Editing a nanobody against a Lactococcus lactis YCII-related protein

The starting design was a nanobody of 122 residues, set against helices and neighboring loops of a YCII-related domain-containing protein from Lactococcus lactis. All structures and outcomes here were computed, so every change in binding is a prediction rather than a measurement. Numbering runs sequentially along each chain, not by an antibody scheme.

Target sequence: MFLVEINIKETELNKLTETEATMMLEQHRKWFNNYAEKGTFLLVGPFKNSGMSGMIISKNDNIELLQAIISEDVYYPNLAEYSIREFSANIISDKLKNYKGE

Starting design: QVQLAESGGGLVQAGGSLRLSCAASGRTDSIKALGWFRQAPGKERDFVAGIFVIDGTTYYADSVKGRFTITRDNYKNTLYLQMDSLKPEDTAVYYCKGILGPISTSEPLFVWGQGTLVTVSS

A model of the two together, with the target as the first chain:
Amino acid sequence: MFLVEINIKETELNKLTETEATMMLEQHRKWFNNYAEKGTFLLVGPFKNSGMSGMIISKNDNIELLQAIISEDVYYPNLAEYSIREFSANIISDKLKNYKGE
Amino acid sequence: QVQLAESGGGLVQAGGSLRLSCAASGRTDSIKALGWFRQAPGKERDFVAGIFVIDGTTYYADSVKGRFTITRDNYKNTLYLQMDSLKPEDTAVYYCKGILGPISTSEPLFVWGQGTLVTVSS
């Protein structure tokens, strides 16, 4: 599996009008919602108390495919910082879905 | 670098139509979104319409919904604004704007065209 961390650069987004910033955020949400519906993104959520940042747990296809998917995000390449770390999902609780939205 | 050049402005009577064009040149593969803004004398620049390159999703200001149509010719790198049912309050300088995906921090986030004047007479 891949852990993707996304840190959106607020200082760059503050250079846009409020309308533009809102539309870009909607495009960003459309991007990760589309891949969540496809089953590519298994968990998506913002970090609490951490500005405009969040994480994605992605299924393990290959790193090149994931990088292509990330390049479709409206904030790519330099309106956000993207980090990717591969990990083994050794334990997954069957209760995970009970915490959606928490 | 990316350059934007607007054309198609002019004088038109209320109820008339006009089509604006914005030709993009240079590193056009860096463009994430294109849009139209307008500025009436003594006013701030206001958003009119926008289009995202990746999926063609369009957005409109409420004041122009149903009257204006934004389109993009991907092959020519040209943005269009079809303006129908024009009103005197649509009188403004219309600007094309590009939101870029900069590869380096030295590259600009966005670029403006120089503007084209639209005058709608009553």
């Amino acid at each position: 599996m891949f852990l993707v961390e996304i840190n959106i650069k607020e200082t760059e987004l503050n250079k846009l009008t409020e309308t533009e910033a809102t539309m870009m955020l909607e495009q960003h949400r459309k991007w990760f919602n589309n891949y969540a519906e496809k089953g590519t993104f298994l968990l998506v959520g913002p970090f609490k108390n951490s500005g405009m940042s969040g994480m994605i747990i992605s299924k393990n296809d290959n790193i090149e495919l994931l990088q292509a998917i990330i390049s479709e995000d409206v904030y790519y390449p330099n309106l956000a910082e993207y980090s990717i770390r591969e990990f083994s999902a050794n334990i997954i609780s069957d209760k995970l879905k009970n915490y959606k939205g928490e | 670098q990316v350059q934007l050049a607007e054309s198609g402005g002019g004088l038109v009577q209320a109820g008339g139509s006009l089509r604006l064009s914005c030709a993009a040149s240079g590193r056009t593969d860096s463009i994430k979104a294109l849009g139209w803004f307008r500025q009436a004398p003594g006013k701030e620049r206001d958003f009119v319409a926008g289009i995202f390159v990746i999926d063609g999703t369009t957005y409109y200001a409420d004041s122009v919904k149903g009257r204006f149509t934004i389109t993009r010719d991907n092959y020519k790198n040209t943005l269009y604004l079809q303006m129908d049912s024009l009103k005197p309050e649509d009188t403004a300088v219309y600007y094309c704007k590009g939101i870029l995906g900069p590869i380096s921090t030295s590259e600009p986030l966005f670029v403006w065209g120089q503007g084209t004047l639209v005058t709608v007479s009553s």

The nanobody's framework residues Phe37 and Phe47 rested against target Glu20, Thr19 and Met23. In CDR2, Phe52 lay across target Met23, Met24, Gln27 and Val74, while Asp55 and Thr57 engaged target Lys30. CDR1's Lys32 hydrogen-bonded to the backbone of target Tyr76. In CDR3, Lys97 formed a salt bridge with target Glu20, and the loop continued past target Asn78, Leu79, Leu16 and Lys15. Each mutant was compared with the parent sequence, meaning the best design up to that point.

Changing glycine 101 to leucine in CDR3 left the predicted hold on the target looser. Like the glycine, the leucine only grazed target Tyr76 and Pro77. Binder Lys32 gained a hydrogen bond to the target's Val74 backbone, but binder Ile99 left target Met24. The side chain may have cost the loop flexibility for little return.

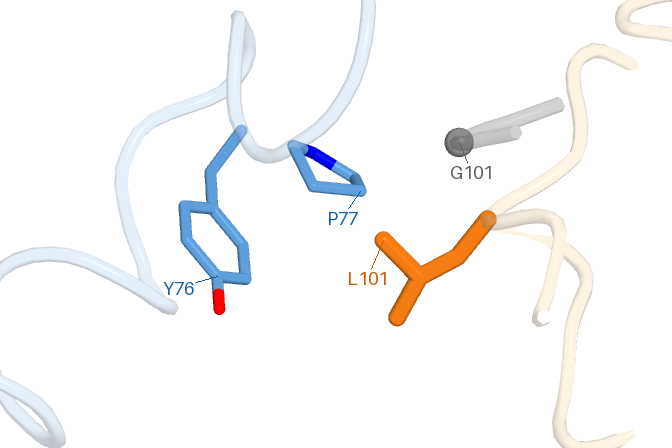
Glycine 101 to leucine near target Tyr76 and Pro77, with the old side chain in gray, the new in orange and target residues in blue. Only one of the repeated predictions is pictured each time, with dashes for its possible hydrogen bonds; the description keeps to bonds found in a majority of the models.

For proline 102 to threonine, also in CDR3, the computed verdict was favorable. Proline's backbone hydrogen bond to target Asn78 disappeared, and threonine made only glancing contact. However, binder Leu100 now bonded to Asn78 through its backbone, Ile103 met target Pro77, and Leu109 met target Lys15. Removing the rigid ring probably let the loop settle. This mutant became the parent sequence.

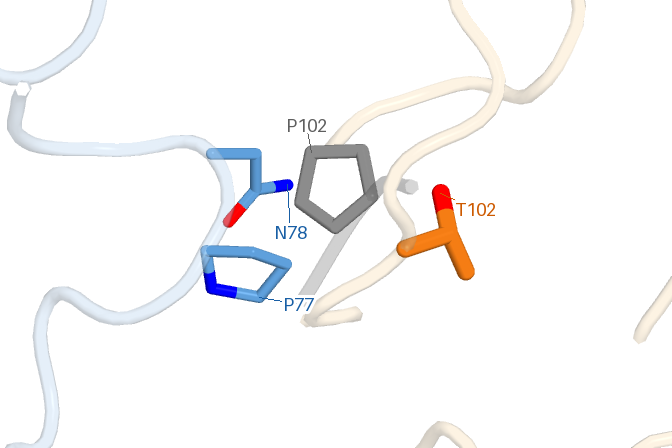
Proline 102 to threonine beside target Pro77 and Asn78.

With phenylalanine 52 to leucine in CDR2, the predicted advantage went heavily to the parent sequence. The mutant could not be placed reliably on the target, so its contacts are unknown. Leucine is hydrophobic too, but perhaps could not replace a flat ring spanning the target's Met23, Met24, Gln27 and Val74.

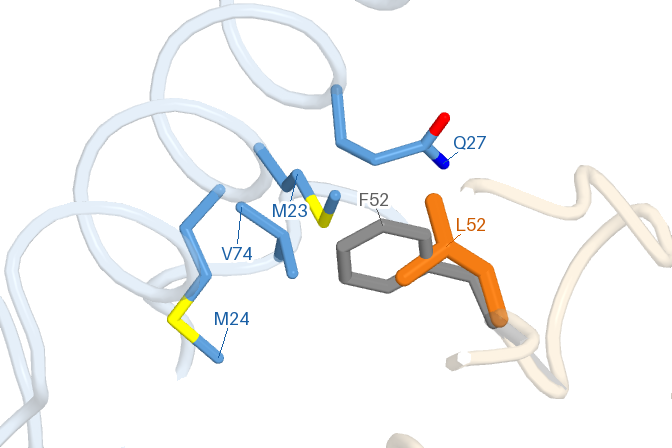
Phenylalanine 52 to leucine, overlaid on the parent's pose, with target Met23, Met24, Gln27 and Val74.

The phenylalanine 52 to lysine mutant was expected to bind much worse. It too lacked a trustworthy pose. A flexible, charged side chain is plausibly a poor partner for the target's methionines and valine.

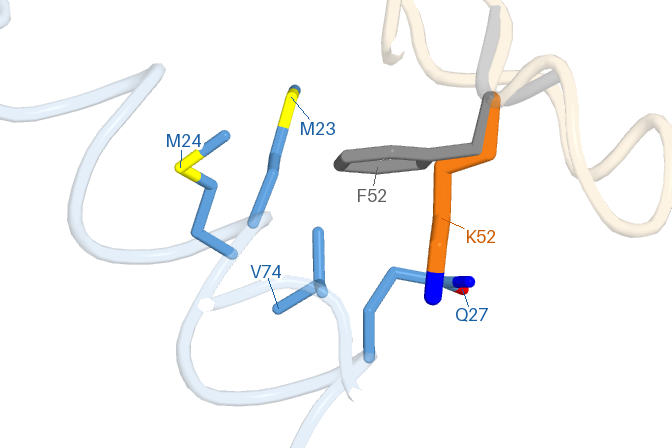
Phenylalanine 52 to lysine, overlaid on the parent's pose, with target Met23, Met24, Gln27 and Val74.

Phenylalanine 52 to isoleucine was predicted to be detrimental. Isoleucine kept contact with target Gln27 but lost Met23, Met24 and Val74, and a new hydrogen bond from binder Tyr59 to target Glu26 apparently did not compensate. The contacts do not explain why it suffered less than leucine.

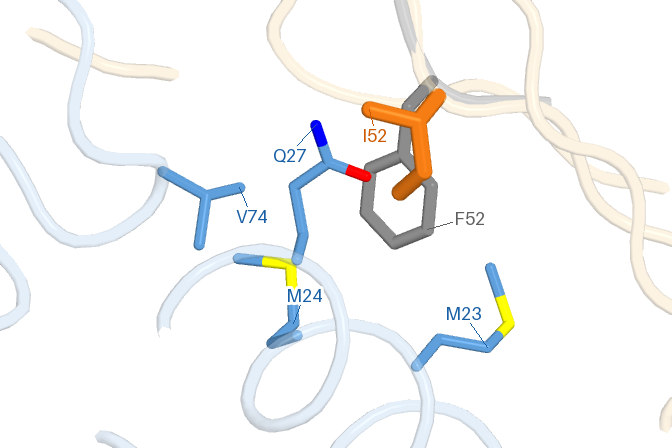
Phenylalanine 52 to isoleucine with target Met23, Met24, Gln27 and Val74.

Combining tyrosine 59 to arginine in CDR2 with lysine 97 to leucine in CDR3 greatly weakened modelled binding, and no dependable pose emerged. The tyrosine had leaned on target Met23, and the lysine had paired with target Glu20, whose charge leucine cannot complement. Either edit, or both, could have been responsible.

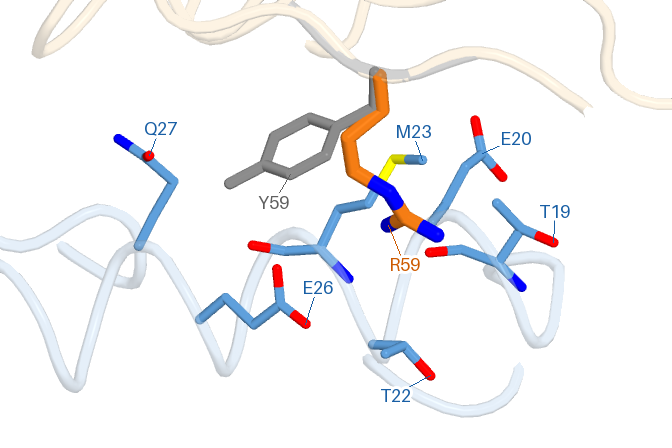
Tyrosine 59 to arginine, overlaid on the parent's pose, near target Glu20, Met23, Glu26 and Gln27.

Leucine 109 to tryptophan in CDR3 tightened the predicted hold. Leucine had touched target Lys15 and Leu79. Tryptophan kept those, extended to Glu12, Leu16 and Asn78, and hydrogen-bonded to Glu12. Its broad ring and NH donor seem well suited to this mixed polar and hydrophobic patch. Elsewhere, binder Lys32, Tyr59 and Thr102 gained hydrogen bonds to the target's Asp73 backbone, Glu26 and Asn78 respectively, while binder Ile99 lost target Met24 and Leu100 lost its bond to Asn78. The edit was carried forward alongside Thr102.

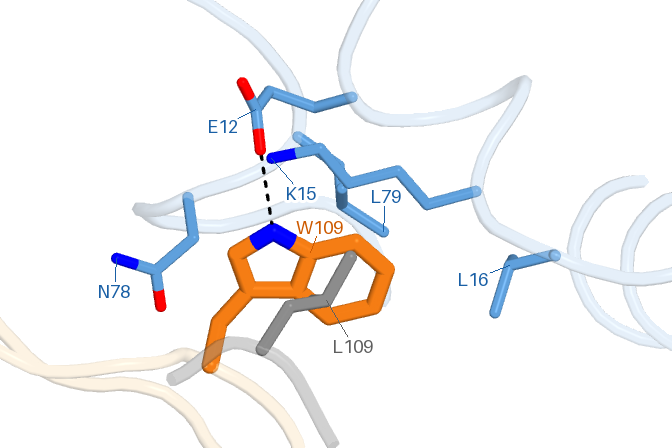
Leucine 109 to tryptophan among target Glu12, Lys15, Leu16, Asn78 and Leu79.

On isoleucine 54 to arginine in CDR2, the computed verdict was unfavorable. Isoleucine had only skimmed target Gln27 and Glu72. Arginine lay against Glu72, but without forming a salt bridge. Binder Tyr59 gained a bond to target Gln27 and Ile99 regained target Met24, while Ile103 lost target Pro77. These exchanges offer no clear explanation.

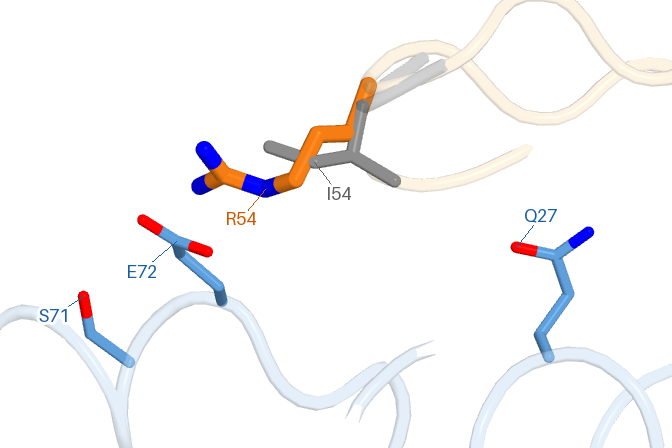
Isoleucine 54 to arginine near target Gln27, Ser71 and Glu72.

Set against lysine 97 to glutamine, the parent sequence had a large predicted advantage. The salt bridge to target Glu20 vanished, and neutral glutamine scarcely reached that residue. Although other CDR3 contacts shifted too, this single edit suggests that the charge pair was an anchor.

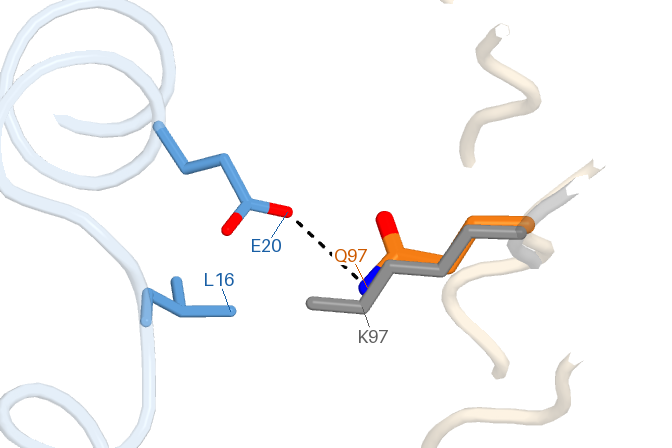
Lysine 97 to glutamine near target Leu16 and Glu20.

The phenylalanine 52 to threonine mutant was expected to bind far worse. Threonine touched and hydrogen-bonded to target Gln27, but gave up Met23, Met24 and Val74. Binder Phe47 also lost target Met23, and Thr102 lost a bond to target Asn78. A small polar group seemed no substitute for hydrophobic coverage.

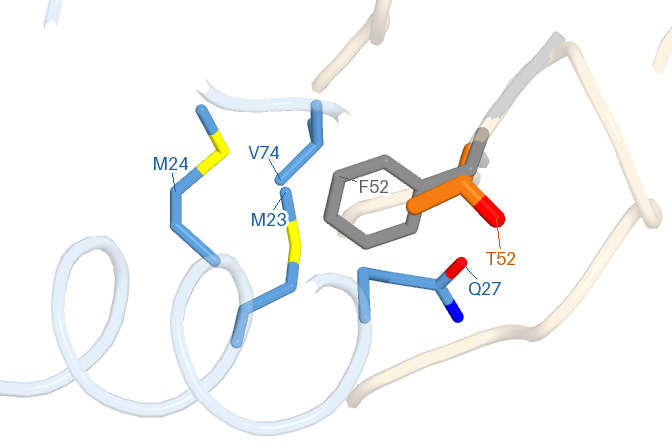
Phenylalanine 52 to threonine with target Met23, Met24, Gln27 and Val74.

Glycine 101 to glutamine was predicted to harm binding. Glutamine made real contact with target Tyr76 and Pro77, which glycine had only brushed. But binder Ile103 lost Pro77, and Lys32 traded a hydrogen bond to the target's Ser71 backbone for one to Val74. The added contact may have come at its neighbors' expense.

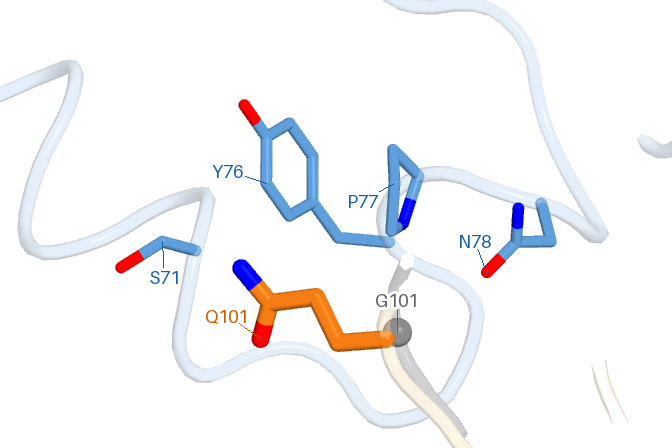
Glycine 101 to glutamine near target Ser71, Tyr76, Pro77 and Asn78.

Glycine 101 to tyrosine weakened modelled binding as well. The ring settled against target Tyr76 and Pro77, while binder Ile103 again lost Pro77. Binder Lys32 gained the target's Val74 backbone but lost those of Ser71 and Asp73. Aliphatic, polar and aromatic replacements had all altered Lys32's bonding, suggesting that glycine's small size or backbone freedom mattered.

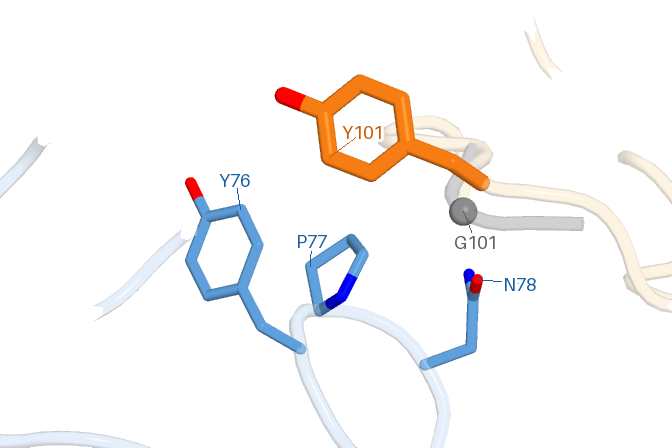
Glycine 101 to tyrosine near target Tyr76, Pro77 and Asn78.

Aspartate 55 to lysine with threonine 57 to phenylalanine, both in CDR2, left the predicted hold much looser. Aspartate's salt bridge and threonine's hydrogen bond to target Lys30 were both lost. The new lysine found no lasting partner, and the phenylalanine lay against target Gln27. Replacing Lys30's partners with a like charge and a nonpolar ring probably hurt, though the edits' effects cannot be separated.

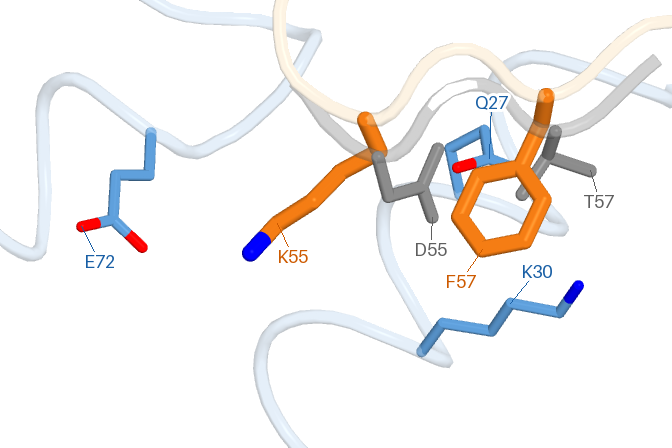
Aspartate 55 to lysine and threonine 57 to phenylalanine near target Gln27, Lys30 and Glu72.

For phenylalanine 52 to tyrosine, the computed verdict was strongly unfavorable. The ring still met target Gln27 and Val74 but lost both methionines, and binder Tyr59 switched its hydrogen bond from target Glu26 to Gln27. Accommodating the hydroxyl may have displaced the ring, so aromatic character alone seemed insufficient.

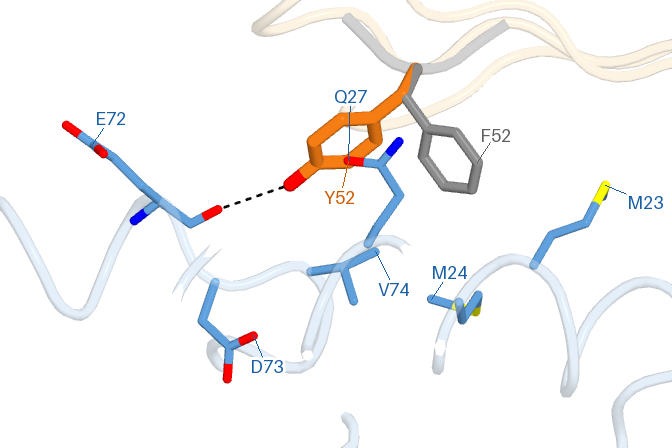
Phenylalanine 52 to tyrosine with target Met23, Met24, Gln27 and Val74.

Threonine 102 to aspartate roughly tied with the parent sequence in predicted binding. Aspartate kept the backbone hydrogen bond to target Asn78 but lost threonine's side-chain bond, while binder Leu100 regained its backbone bond there. The exchange may simply have balanced out, and threonine was retained.

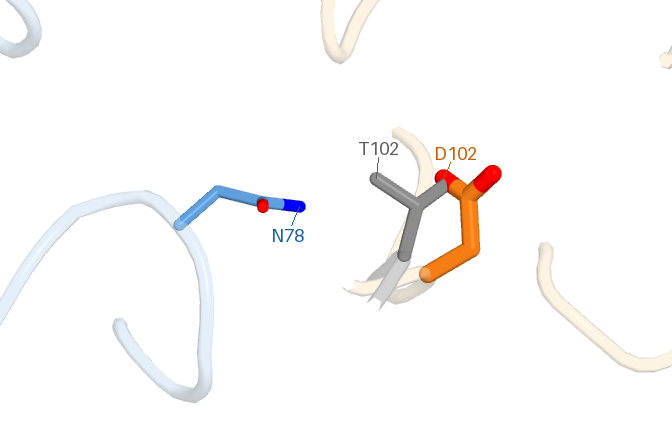
Threonine 102 to aspartate beside target Asn78.

The mutant pairing phenylalanine 52 to tryptophan with phenylalanine 110 to glycine in CDR3 was expected to bind much worse, and had no credible pose. Phe110 had only grazed target Lys15, whereas Phe52 had covered the methionine patch. An oversized ring at 52 would fit the earlier results, but glycine could also have unsettled CDR3.

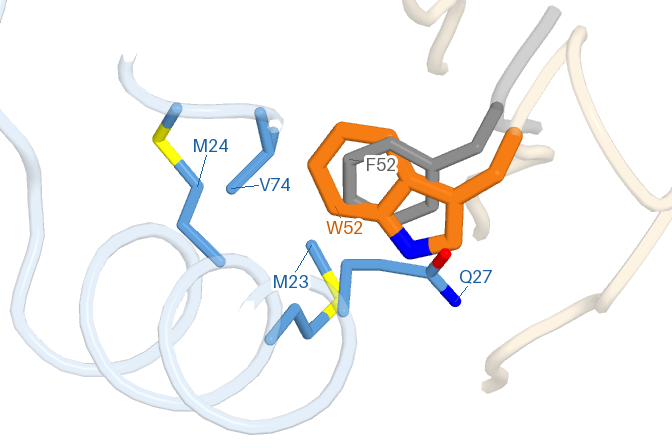
Phenylalanine 52 to tryptophan with target Met23, Met24, Gln27 and Val74.

Isoleucine 99 to proline with glycine 101 to isoleucine was predicted to be very detrimental. Ile99 had lightly touched target Leu16, Glu20 and Met24, and proline held no stable contact. The new isoleucine reached target Pro77, but binder Ile103 lost it, Thr102 lost a bond to target Asn78, and Trp109 lost its packing against target Glu12. Both edits restrict the backbone and together may have distorted CDR3.

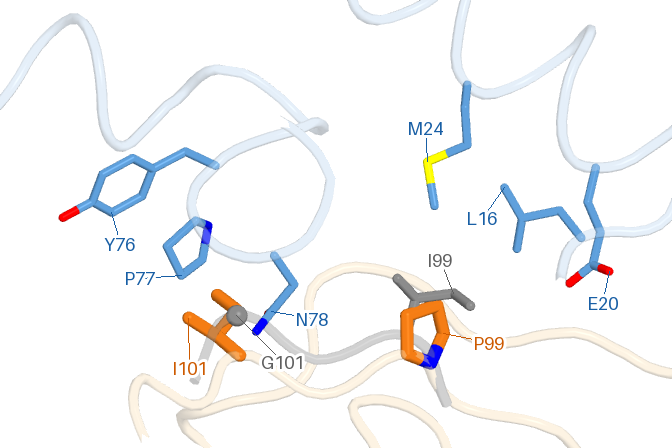
Isoleucine 99 to proline and glycine 101 to isoleucine near target Leu16, Met24, Pro77 and Asn78.

Serine 104 to aspartate with phenylalanine 110 to leucine, both in CDR3, improved modelled binding. Serine had skimmed target Asn78, and aspartate made no persistent contact. Leucine nestled against target Leu16, where phenylalanine had only grazed Lys15. Binder Ile99 regained target Met24, while Ile103 lost target Pro77. Better hydrophobic fit is a plausible reason, but neither edit was tested alone. Both were kept.

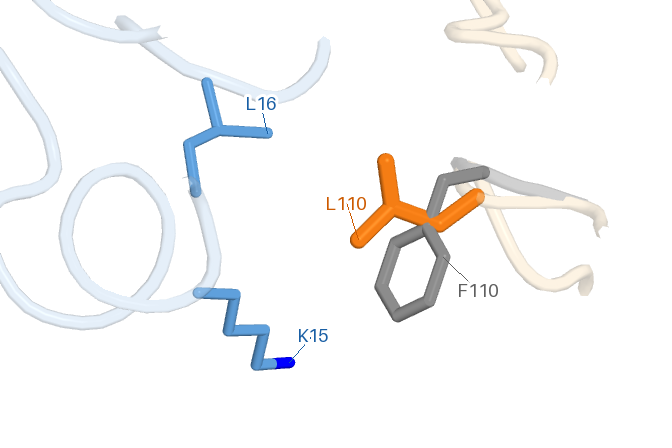
Phenylalanine 110 to leucine near target Lys15 and Leu16.

That mutant was the best design overall, carrying Thr102, Asp104, Trp109 and Leu110. It was predicted to bind far better than the start, with a confidently modelled interface.

Final design: QVQLAESGGGLVQAGGSLRLSCAASGRTDSIKALGWFRQAPGKERDFVAGIFVIDGTTYYADSVKGRFTITRDNYKNTLYLQMDSLKPEDTAVYYCKGILGTIDTSEPWLVWGQGTLVTVSS

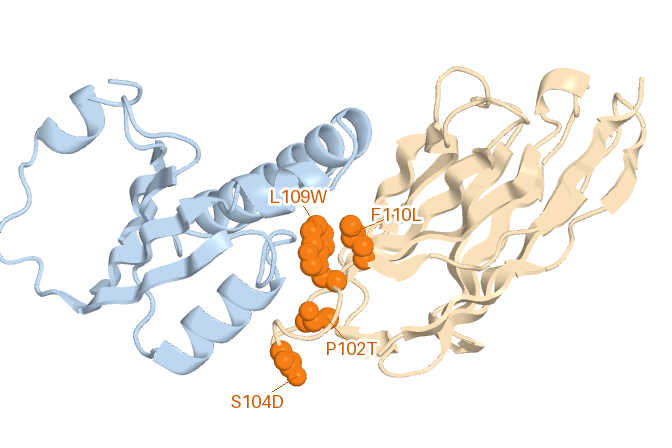
The final complex, with the target in pale blue, the binder in pale orange and side chains that differ from the start as orange spheres.

For this target, the predictions favor phenylalanine at binder position 52, covering target Met23, Met24, Gln27 and Val74, and a positively charged lysine at 97 opposite target Glu20. They favor tryptophan at 109, bridging target Glu12, Lys15, Leu16, Asn78 and Leu79, and a small polar residue at 102 beside Asn78, with threonine and aspartate about equal. Leucine at 110 and aspartate at 104 are supported only as a pair, as is keeping the polar Asp55 and Thr57 near target Gln27 and Lys30. Binder Lys32, Phe37 and Phe47 also lined the interface but were never varied. The predictions argue against replacing Phe52, even with tyrosine, neutralizing Lys97, putting arginine at 54, or filling Gly101 with a bulky side chain, even one that makes new contacts.